User: I want to learn what makes a nanobody better against one target, a methylated-DNA--protein-cysteine methyltransferase from the Terrabacteria group. Here are the two chains.
Target: MSIAYYDSPVGLLLIEERYGKIVRITNEDYRVHNDESNEVLDEAIKQLDEYFNGKRFEFDLPIEVNGTPYMLKVWNELLKIPYGETISYQELARRVGNEKGARSAGGACGKNNIIIVIPCHRVIGKNGKLTGYTGGLNIKAKLLDLEYKYISE
Starting nanobody: QVQLVESGGGLVQAGGSLRLSCAASGRSISTYNLAWFRQAPGKEREFVAAVNRHRLFLYADSVKGRFTISRDNAKNTVFLQMNSLKPEDTAVYYCAAADPNSFGPRESNYAYWGQGTQVTVSS

The two are predicted to dock like this:
């Protein structure tokens, strides 16, 4: 398995590859691993750079996740949310067949270890305001502002 | 309705490789989430690998690093590359498909199934 870092507008991103698949993209405070390079990591960094520069609205990366059957359903639905659009936690819960489970859907979003590419930042609270995000609300607000800026251009 | 037909099974020695194919017809696979399952004699059918429409991959722990699922939407075909085969991999292998809102490691996630192809790994 291999690790690389990307200095992004929202902070330092760690990118982890295993067996030709991206298995982690997380916001980190510090570099604690040596940077590595391979075709999968280089392509992930290229696409993230394109995304942050408003040149990419969809990712095309091989990703692999580990989670409960419920988490897999949630992450599958997150991948369907288009760039620049948002849905509520209640709507996400409805799409995964658990209409009463907005809090459970939010919990599954919080366990997303491949941020940005699996777009959990595109799910918002009942009051239309930002609530909860892996890596903090500051990152979520920045990602949403970025998508709004470029979809409006 | 999508129809699925597996091929490429056979007899192989332990340590060998096989590539299974699953030809789809009736509908384009581009709209489906896709998987492989297998069933050894006297056992329940078990999950092997899956990929959704957005290149989200799942693998059973027993095949991780050895097997690779892929899809070729232009050829309307799903593949399973199986390397470093073991006698424990002997089974009938089934291709499966699900509508876009259903994805996971369970049989109940998939509505469409092929008839299967036999893989036998000899010691």
């Amino acid at each position: 398995m291999s690790i690389a870092y990307y200095d992004s507008p929202v902070g330092l991103l760690l990118i982890e590859e295993r067996y030709g698949k991206i298995v982690r993209i997380t916001n980190e405070d510090y570099r604690v691993h040596n940077d590595e390079s391979n075709e999968v990591l280089d392509e992930a960094i290229k696409q993230l750079d394109e995304y942050f520069n408003g040149k990419r609205f969809e990712f095309d990366l091989p990703i692999e996740v580990n989670g409960t059957p419920y988490m897999l359903k949630v992450w599958n639905e997150l991948l369907k949310i288009p760039y620049g659009e948002t849905i509520s936690y209640q709507e996400l819960a409805r799409r995964v067949g658990n209409e009463k489970g907005a809090r459970s859907a939010g919990g599954a979003c919080g366990k997303n270890n491949i941020i940005i590419v699996i777009p959990c930042h595109r799910v918002i609270g009942k009051n239309g305001k930002l609530t909860g995000y892996t890596g903090g609300l500051n990152i979520k607000a920045k990602l949403l502002d970025l998508e709004y800026k470029y979809i409006s251009e | 309705q999508v129809q699925l037909v597996e091929s490429g099974g056979g007899l192989v020695q332990a340590g060998g490789s096989l590539r299974l194919s699953c030809a789809a017809s009736g509908r384009s696979i581009s709209t489906y989430n896709l998987a492989w399952f297998r069933q050894a004699p006297g056992k329940e059918r078990e999950f092997v690998a899956a990929v959704n429409r957005h290149r989200l991959f799942l693998y059973a722990d027993s095949v991780k690093g050895r097997f690779t699922i892929s899809r070729d939407n232009a050829k309307n075909t799903v593949f399973l590359q199986m390397n470093s085969l073991k006698p424990e991999d002997t089974a009938v292998y089934y291709c499966a498909a699900a509508d876009p809102n259903s994805f996971g490691p369970r049989e109940s996630n998939y509505a469409y199934w092929g008839q299967g192809t036999q893989v036998t790994v000899s010691s």
How does the starting design sit?

Expert: In the model, it covers a target helix, from Pro69 to Lys80, and the neighboring strand and loop, from Asp60 to Val65. Structures and outcomes alike are computed: a model's interface score stands in for binding, and nothing here is measured. Numbering simply runs along each chain, not by an antibody scheme.

CDR2 does much of the work. Binder Asn52 hydrogen-bonds to target Asn76, and His54 rests against Leu79. Arg55 forms a salt bridge with Asp60, while Leu56 sits among Ile63, Val65 and Leu79. Phe57 lies against Lys21 and Pro62, and the backbones of Arg55 and Phe57 both pair with that of Ile63. Leu58 meets Leu72, and Tyr59 meets Glu64. From CDR3, Phe103 covers Asn76, Pro105 reaches Leu72 and Arg106 lies on Pro69. Each mutation below is tried on the best design so far, which I call the parent.

User: Trial 1 is Ser102Ile. What is Ser102 doing beforehand?

Expert: Very little: this small polar CDR3 residue only grazes target Asn76. The mutation is computed to be unfavorable, so the parent stays. Ile102 also just grazes Asn76. Elsewhere, the backbones of Phe57 and Pro100 gain hydrogen bonds, to Val65 and Lys80 respectively, so the listed contacts don't explain the drop. One possibility is that a greasy side chain with no partner here is a cost.

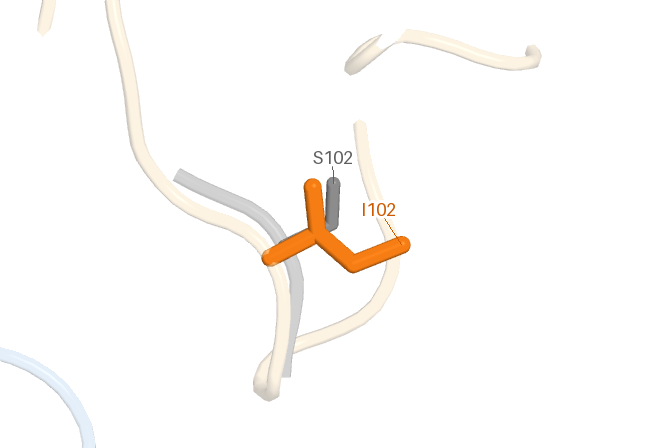
Close-up of Ser102Ile, with the old side chain in gray and the new one in orange; target residues are drawn in blue in these views, but none is close enough to appear here. Here and below, any dashes link polar atoms that lie close in one sampled model; some don't hold up in repeat predictions, and the text doesn't count them.

User: Trial 2 pairs His54Phe with Phe103Asp. What do the two old residues touch?

Expert: His54, in CDR2, rests on target Leu79, and Phe103, in CDR3, covers Asn76. Together the mutations score far below the parent and are dropped. The model can't place either new side chain reliably, so there are no new contacts to read. Swapping an aromatic ring for a charged group at 103 plausibly hurts, but the pair doesn't show which mutation is responsible.

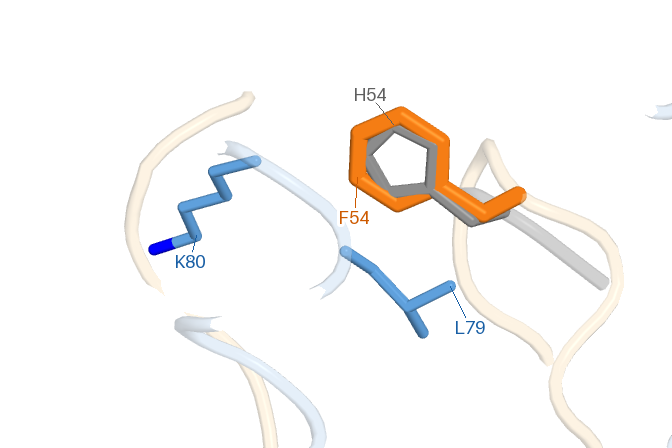
Close-up of His54Phe beside target residues Leu79 and Lys80.

User: Trial 3 also has two mutations, His54Tyr and Arg55Lys. What is at stake there?

Expert: His54 has its contact with Leu79. Arg55 does more: besides its salt bridge with Asp60, its side chain hydrogen-bonds to that residue's backbone and lies along Leu61 and Pro62. The pair is computed to be favorable, scoring above the parent, and becomes the new parent.

Tyr54 now touches Lys80 as well as Leu79. Lys55 keeps the salt bridge and its neighbors but not the side-chain hydrogen bond to Asp60's backbone. The Phe57 and Pro100 backbone hydrogen bonds seen in trial 1 appear here too, so they don't guarantee a better score. A likely reason for the gain is Tyr54's larger contact area, with Lys55 preserving the positive charge, though the two effects aren't separated.

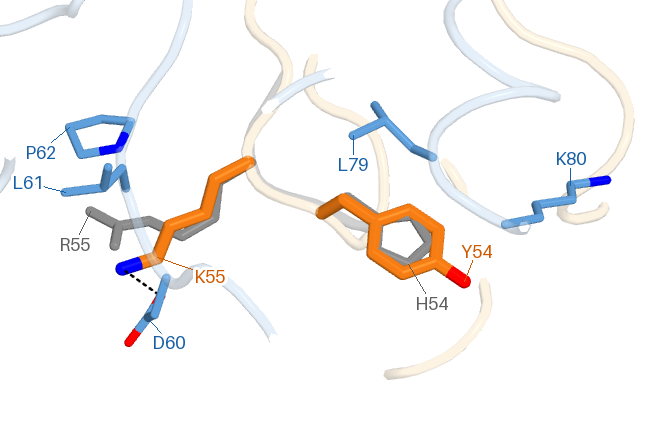
Close-up of His54Tyr and Arg55Lys with target residues Asp60, Leu61, Pro62, Leu79 and Lys80.

User: Trial 4 is Asn52Ser, on that new parent. What does Asn52 contribute?

Expert: It supplies a hydrogen bond from CDR2 to target Asn76, on the helix. The mutation scores far below the parent, which is kept. Ser52 has no dependable position in the model, and the hydrogen bond is no longer seen. Serine is polar too, but shorter, so it may not reach Asn76 as well.

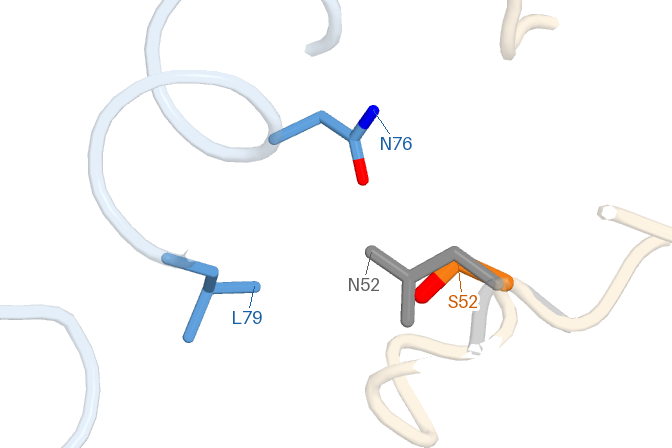
Close-up of Asn52Ser near target residues Asn76 and Leu79.

User: Trial 5 is Leu56Ile, one hydrophobic residue for another of the same size. Where does Leu56 sit?

Expert: It sits in a greasy patch of the target formed by Ile63, Val65 and Leu79. The mutation is computed to be strongly unfavorable, and the parent is unchanged. The model gives no trustworthy placement for Ile56. Since hydrophobicity and size barely change, the likely issue is shape: isoleucine branches closer to the backbone.

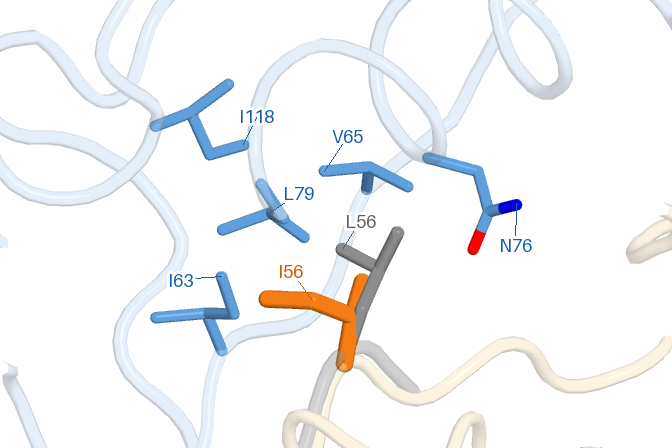
Close-up of Leu56Ile, laid onto the parent's pose, with target residues Ile63, Val65, Asn76, Leu79 and Ile118.

User: Trial 6 is Phe103Leu. What does the ring do before it is replaced?

Expert: Phe103 lies over target Asn76 from CDR3. Replacing it scores below the parent, so Phe103 stays. Leu103 still covers Asn76, but two contacts disappear elsewhere: Phe57 with Ile63, and Pro105 with Leu72. The flat ring probably fills this spot better than leucine's smaller side chain.

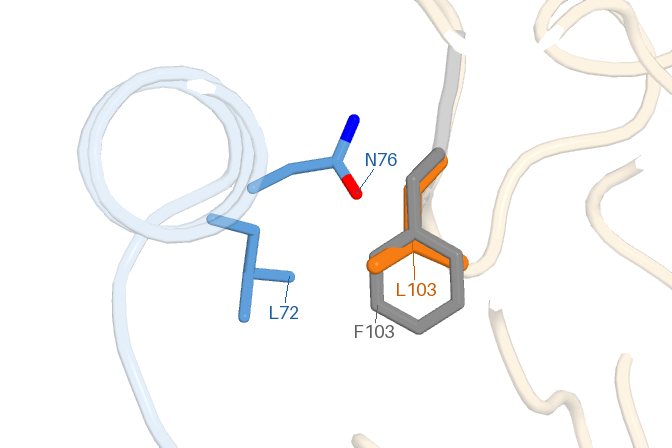
Close-up of Phe103Leu with target residues Leu72 and Asn76.

User: Trial 7 is Arg106Glu, a full reversal of charge. What is Arg106 touching?

Expert: Target Pro69, at the start of the helix, and no listed charged partner. The mutation is computed to be favorable, and Glu106 joins Tyr54 and Lys55 in the new parent. Glu106 still rests on Pro69, and no other contact changes. The contacts therefore don't explain the gain; they show only that a positive charge isn't needed here.

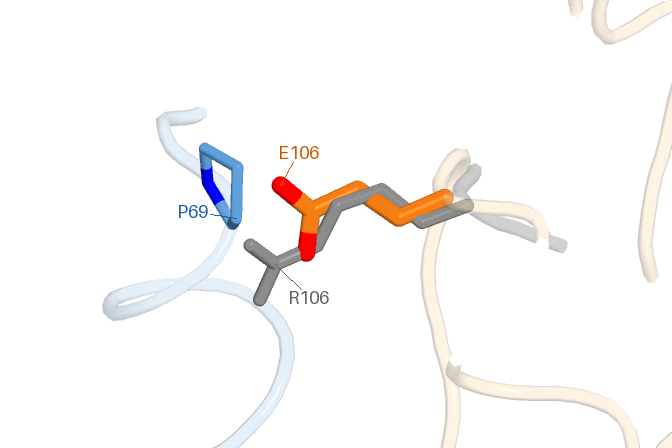
Close-up of Arg106Glu against target residue Pro69.

User: Trial 8 repeats Phe103Leu, now with Glu106 in place. Does the new background matter?

Expert: The starting contact is the same, Phe103 over target Asn76. This time the mutation scores far below the parent, a larger drop than before, and it is rejected. Leu103 again stays on Asn76 while Pro105 loses Leu72. Two backgrounds now agree in favoring phenylalanine, which fits the idea that the aromatic ring matters. Why the penalty grows isn't clear from the contacts.

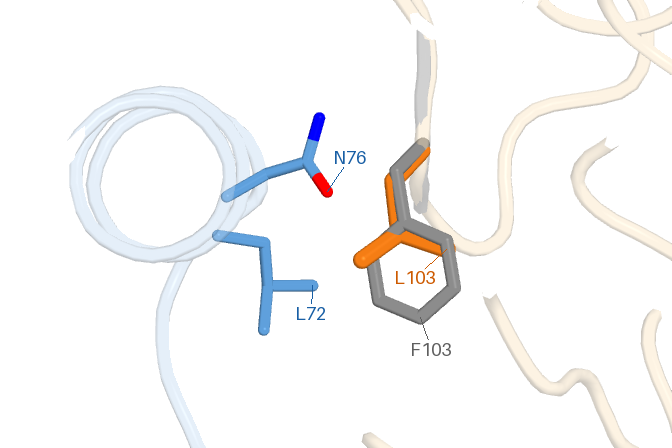
Close-up of Phe103Leu in the Glu106 background, with target residues Leu72 and Asn76.

User: Trial 9 combines Asn52Thr and Pro100Gln. What do those positions hold?

Expert: Asn52 has its hydrogen bond to target Asn76. Pro100 contributes through its backbone, which hydrogen-bonds to Asn76 and Lys80. The pair scores far below the parent and isn't carried forward. Thr52 only grazes Asn76, and the backbone at Gln100 keeps Asn76 but loses Lys80. Lys55 also leaves Leu61 and Pro62, and Phe103 leaves Asn76. Threonine, like serine, is shorter than asparagine, which may cost the hydrogen bond, but the blame can't be divided between the two mutations.

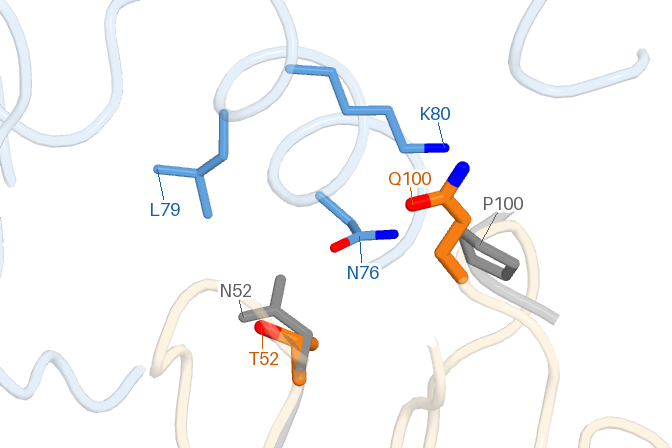
Close-up of Asn52Thr and Pro100Gln with target residues Asn76, Leu79 and Lys80.

User: Trial 10 brings in Asn33His and Asn109Tyr. Are those residues part of the interface?

Expert: Only at its edges. Asn33, in CDR1, lightly meets target Asn76, and Asn109, in CDR3, lightly meets Lys73. Together the mutations are computed to be strongly unfavorable, so both asparagines remain. His33 is still only near Asn76, while Tyr109 shifts to a faint contact with Pro69. Pro105 loses Leu72, although Lys55 gains packing against Asp60. Two bulkier rings may disturb their surroundings, but neither is tested alone.

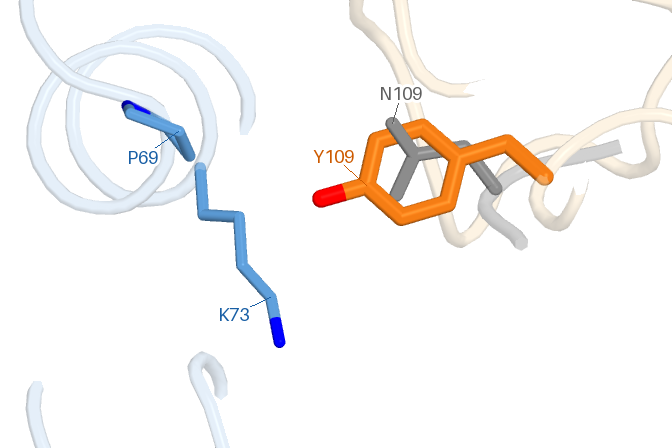
Close-up of Asn109Tyr with target residues Pro69 and Lys73.

User: Trial 11 is Lys55Asn. What would that exchange?

Expert: Lys55 has its salt bridge with target Asp60 and lies along Leu61 and Pro62. Asparagine is shorter and uncharged. The mutation scores far below the parent, and Lys55 is kept. Asn55 does hydrogen-bond to Asp60 and keeps its backbone pairing with Ile63, but the contacts with Leu61 and Pro62 go. Next door, Phe57 loses Glu64 and its backbone hydrogen bond with Val65. A neutral hydrogen bond probably doesn't replace a long, positively charged side chain facing an acid.

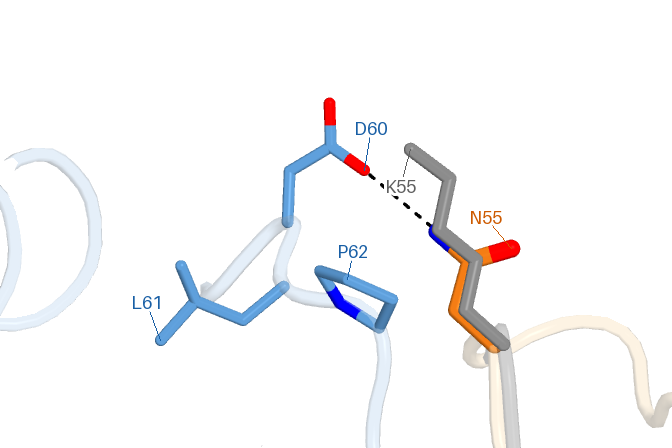
Close-up of Lys55Asn with target residues Asp60, Leu61 and Pro62.

User: Trial 12 is Asn101Asp. What does Asn101 reach?

Expert: In this parent, it hydrogen-bonds to target Lys80. The mutation is computed to be unfavorable, and the parent stands. Asp101 has only faint contacts with Asn76, Glu77 and Lys80. An acid might be expected to suit a lysine, but no salt bridge forms in the model, and nearby Glu77 carries the same negative charge, which may count against it.

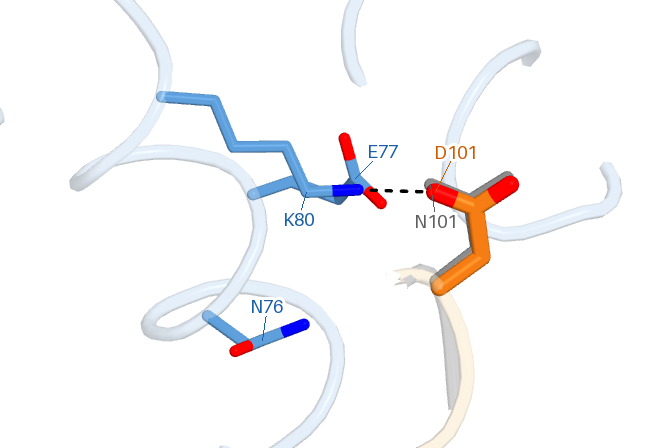
Close-up of Asn101Asp with target residues Asn76, Glu77 and Lys80.

User: Trial 13 pairs Lys55Ile with Leu58Ser. What do they replace?

Expert: Lys55 is the partner of target Asp60, and Leu58 makes a hydrophobic contact with Leu72. The pair scores far below the parent and is discarded. Neither new side chain is placed with confidence. One mutation removes a charge facing an acid, and the other puts a polar group where a greasy one met leucine. Both are plausible losses, but their shares are unknown.

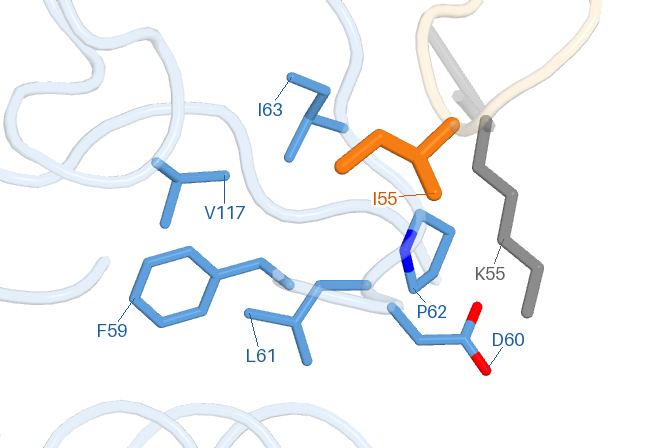
Close-up of Lys55Ile with target residues Phe59, Asp60, Leu61, Pro62, Ile63 and Val117.

User: Trial 14 returns to position 101 with Asn101Leu. What is being given up?

Expert: The hydrogen bond to target Lys80. The mutation is computed to be strongly unfavorable, so Asn101 stays. The model finds no settled position for Leu101. Leucine can't make a side-chain hydrogen bond, which likely makes it a poor match for this charged, polar stretch of helix.

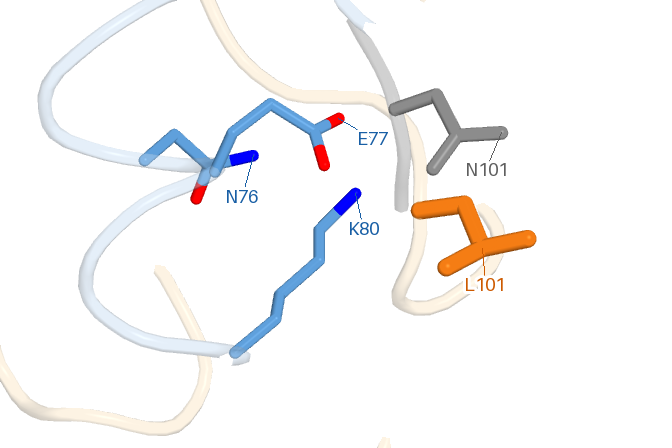
Close-up of Asn101Leu with target residues Asn76, Glu77 and Lys80.

User: Trial 15 is Leu58Val, a trim of one hydrophobic side chain. What does Leu58 contact?

Expert: Target Leu72, on the helix. The mutation scores above the parent, and Val58 is carried forward alongside Tyr54, Lys55 and Glu106. Val58 keeps the contact with Leu72, and Pro105 now also touches Pro69. Perhaps the smaller side chain stays greasy enough for Leu72 while letting CDR3 sit closer.

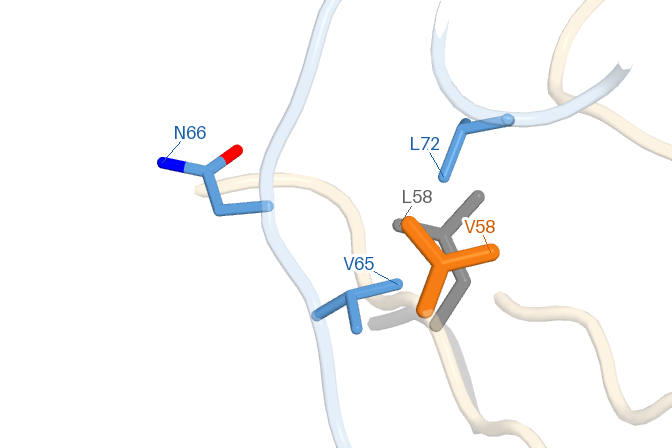
Close-up of Leu58Val with target residues Val65, Asn66 and Leu72.

User: Trial 16 joins Tyr59Ser and Asn109Ala. What do the old residues do?

Expert: Tyr59 lies against target Lys21 and Glu64, while Asn109 lightly meets Lys73. The pair scores level with the parent, so it isn't adopted. Ser59 hydrogen-bonds to Glu64 through both backbone and side chain, and Ala109 has no steady contact. Leu56 gains Trp75, and framework Lys64 forms a salt bridge with Glu64. These polar gains may offset the lost tyrosine packing.

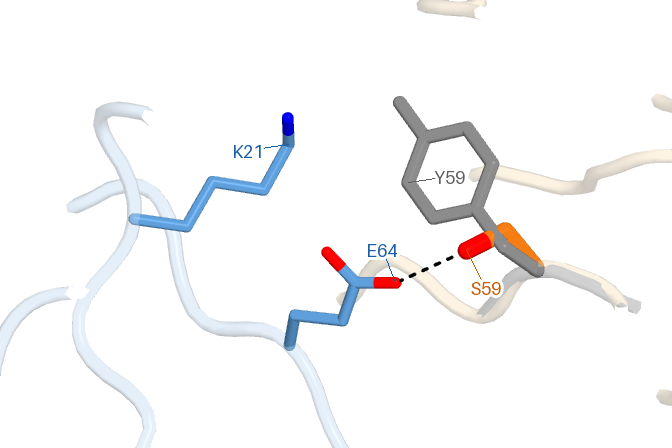
Close-up of Tyr59Ser with target residues Lys21 and Glu64.

User: Trial 17 is Leu56Phe, a larger residue in the greasy patch. What happens there?

Expert: Leu56 starts out against target Ile63, Val65 and Leu79. The mutation is computed to be unfavorable, and Leu56 is retained. Phe56 keeps all three contacts and adds Leu72 and Trp75, yet neighboring Phe57 loses Ile63, Glu64 and its backbone hydrogen bond with Val65. The bulkier ring probably gains its contacts at its neighbor's expense.

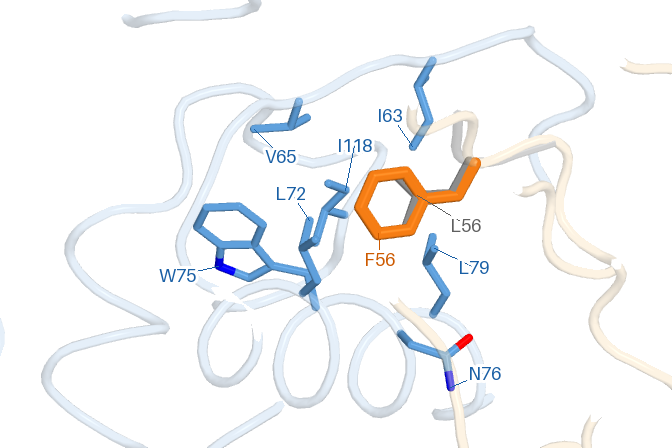
Close-up of Leu56Phe with target residues Ile63, Val65, Leu72, Trp75, Asn76, Leu79 and Ile118.

User: Which design stands at the end?

Expert: The parent from trial 15, carrying His54Tyr, Arg55Lys, Leu58Val and Arg106Glu. It is computed to be far more favorable than the starting design, with a confidently modelled interface.
Final nanobody: QVQLVESGGGLVQAGGSLRLSCAASGRSISTYNLAWFRQAPGKEREFVAAVNRYKLFVYADSVKGRFTISRDNAKNTVFLQMNSLKPEDTAVYYCAAADPNSFGPEESNYAYWGQGTQVTVSS

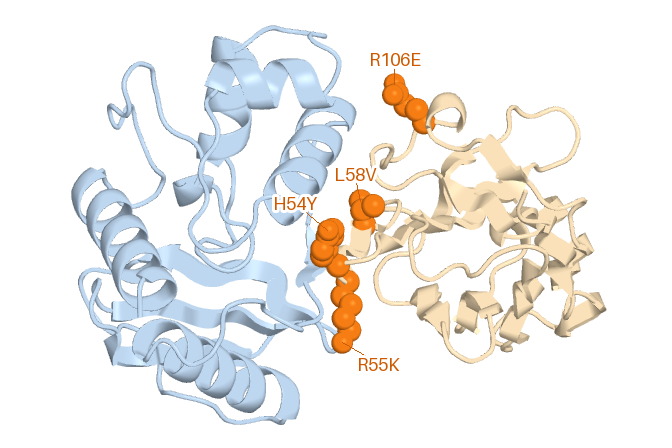
The whole final complex, with the target in pale blue, the nanobody in pale orange and the side chains that differ from the start as orange spheres.

User: So what does this target want from a binder?

Expert: The predictions favor a CDR2 that matches the target's strand and helix residue by residue. Position 55 wants a long, positively charged side chain facing Asp60; asparagine falls short, and isoleucine fails in a pair. Position 56 wants leucine for the patch of Ile63, Val65 and Leu79, since both isoleucine and phenylalanine score lower. Position 58 favors compact, hydrophobic valine against Leu72. Position 52 wants asparagine to hydrogen-bond with Asn76; serine fails alone, and threonine fails in a pair.

Tyrosine at 54 looks promising beside Leu79 and Lys80, but it is only tested together with Lys55. Phe57 is never varied, though its contacts along the strand often fade in variants that score lower.

In CDR3, the predictions favor phenylalanine at 103 over Asn76, and asparagine at 101 near Lys80 rather than aspartate or leucine. Glutamate beats arginine at 106, for reasons the contacts don't reveal. Position 59 seems tolerant, though serine there is only tried with Ala109.

What to avoid is a greasy residue without a partner, as at 102, the loss of the charge facing Asp60, and extra bulk that disturbs a neighbor. More contacts don't always mean a better predicted interface.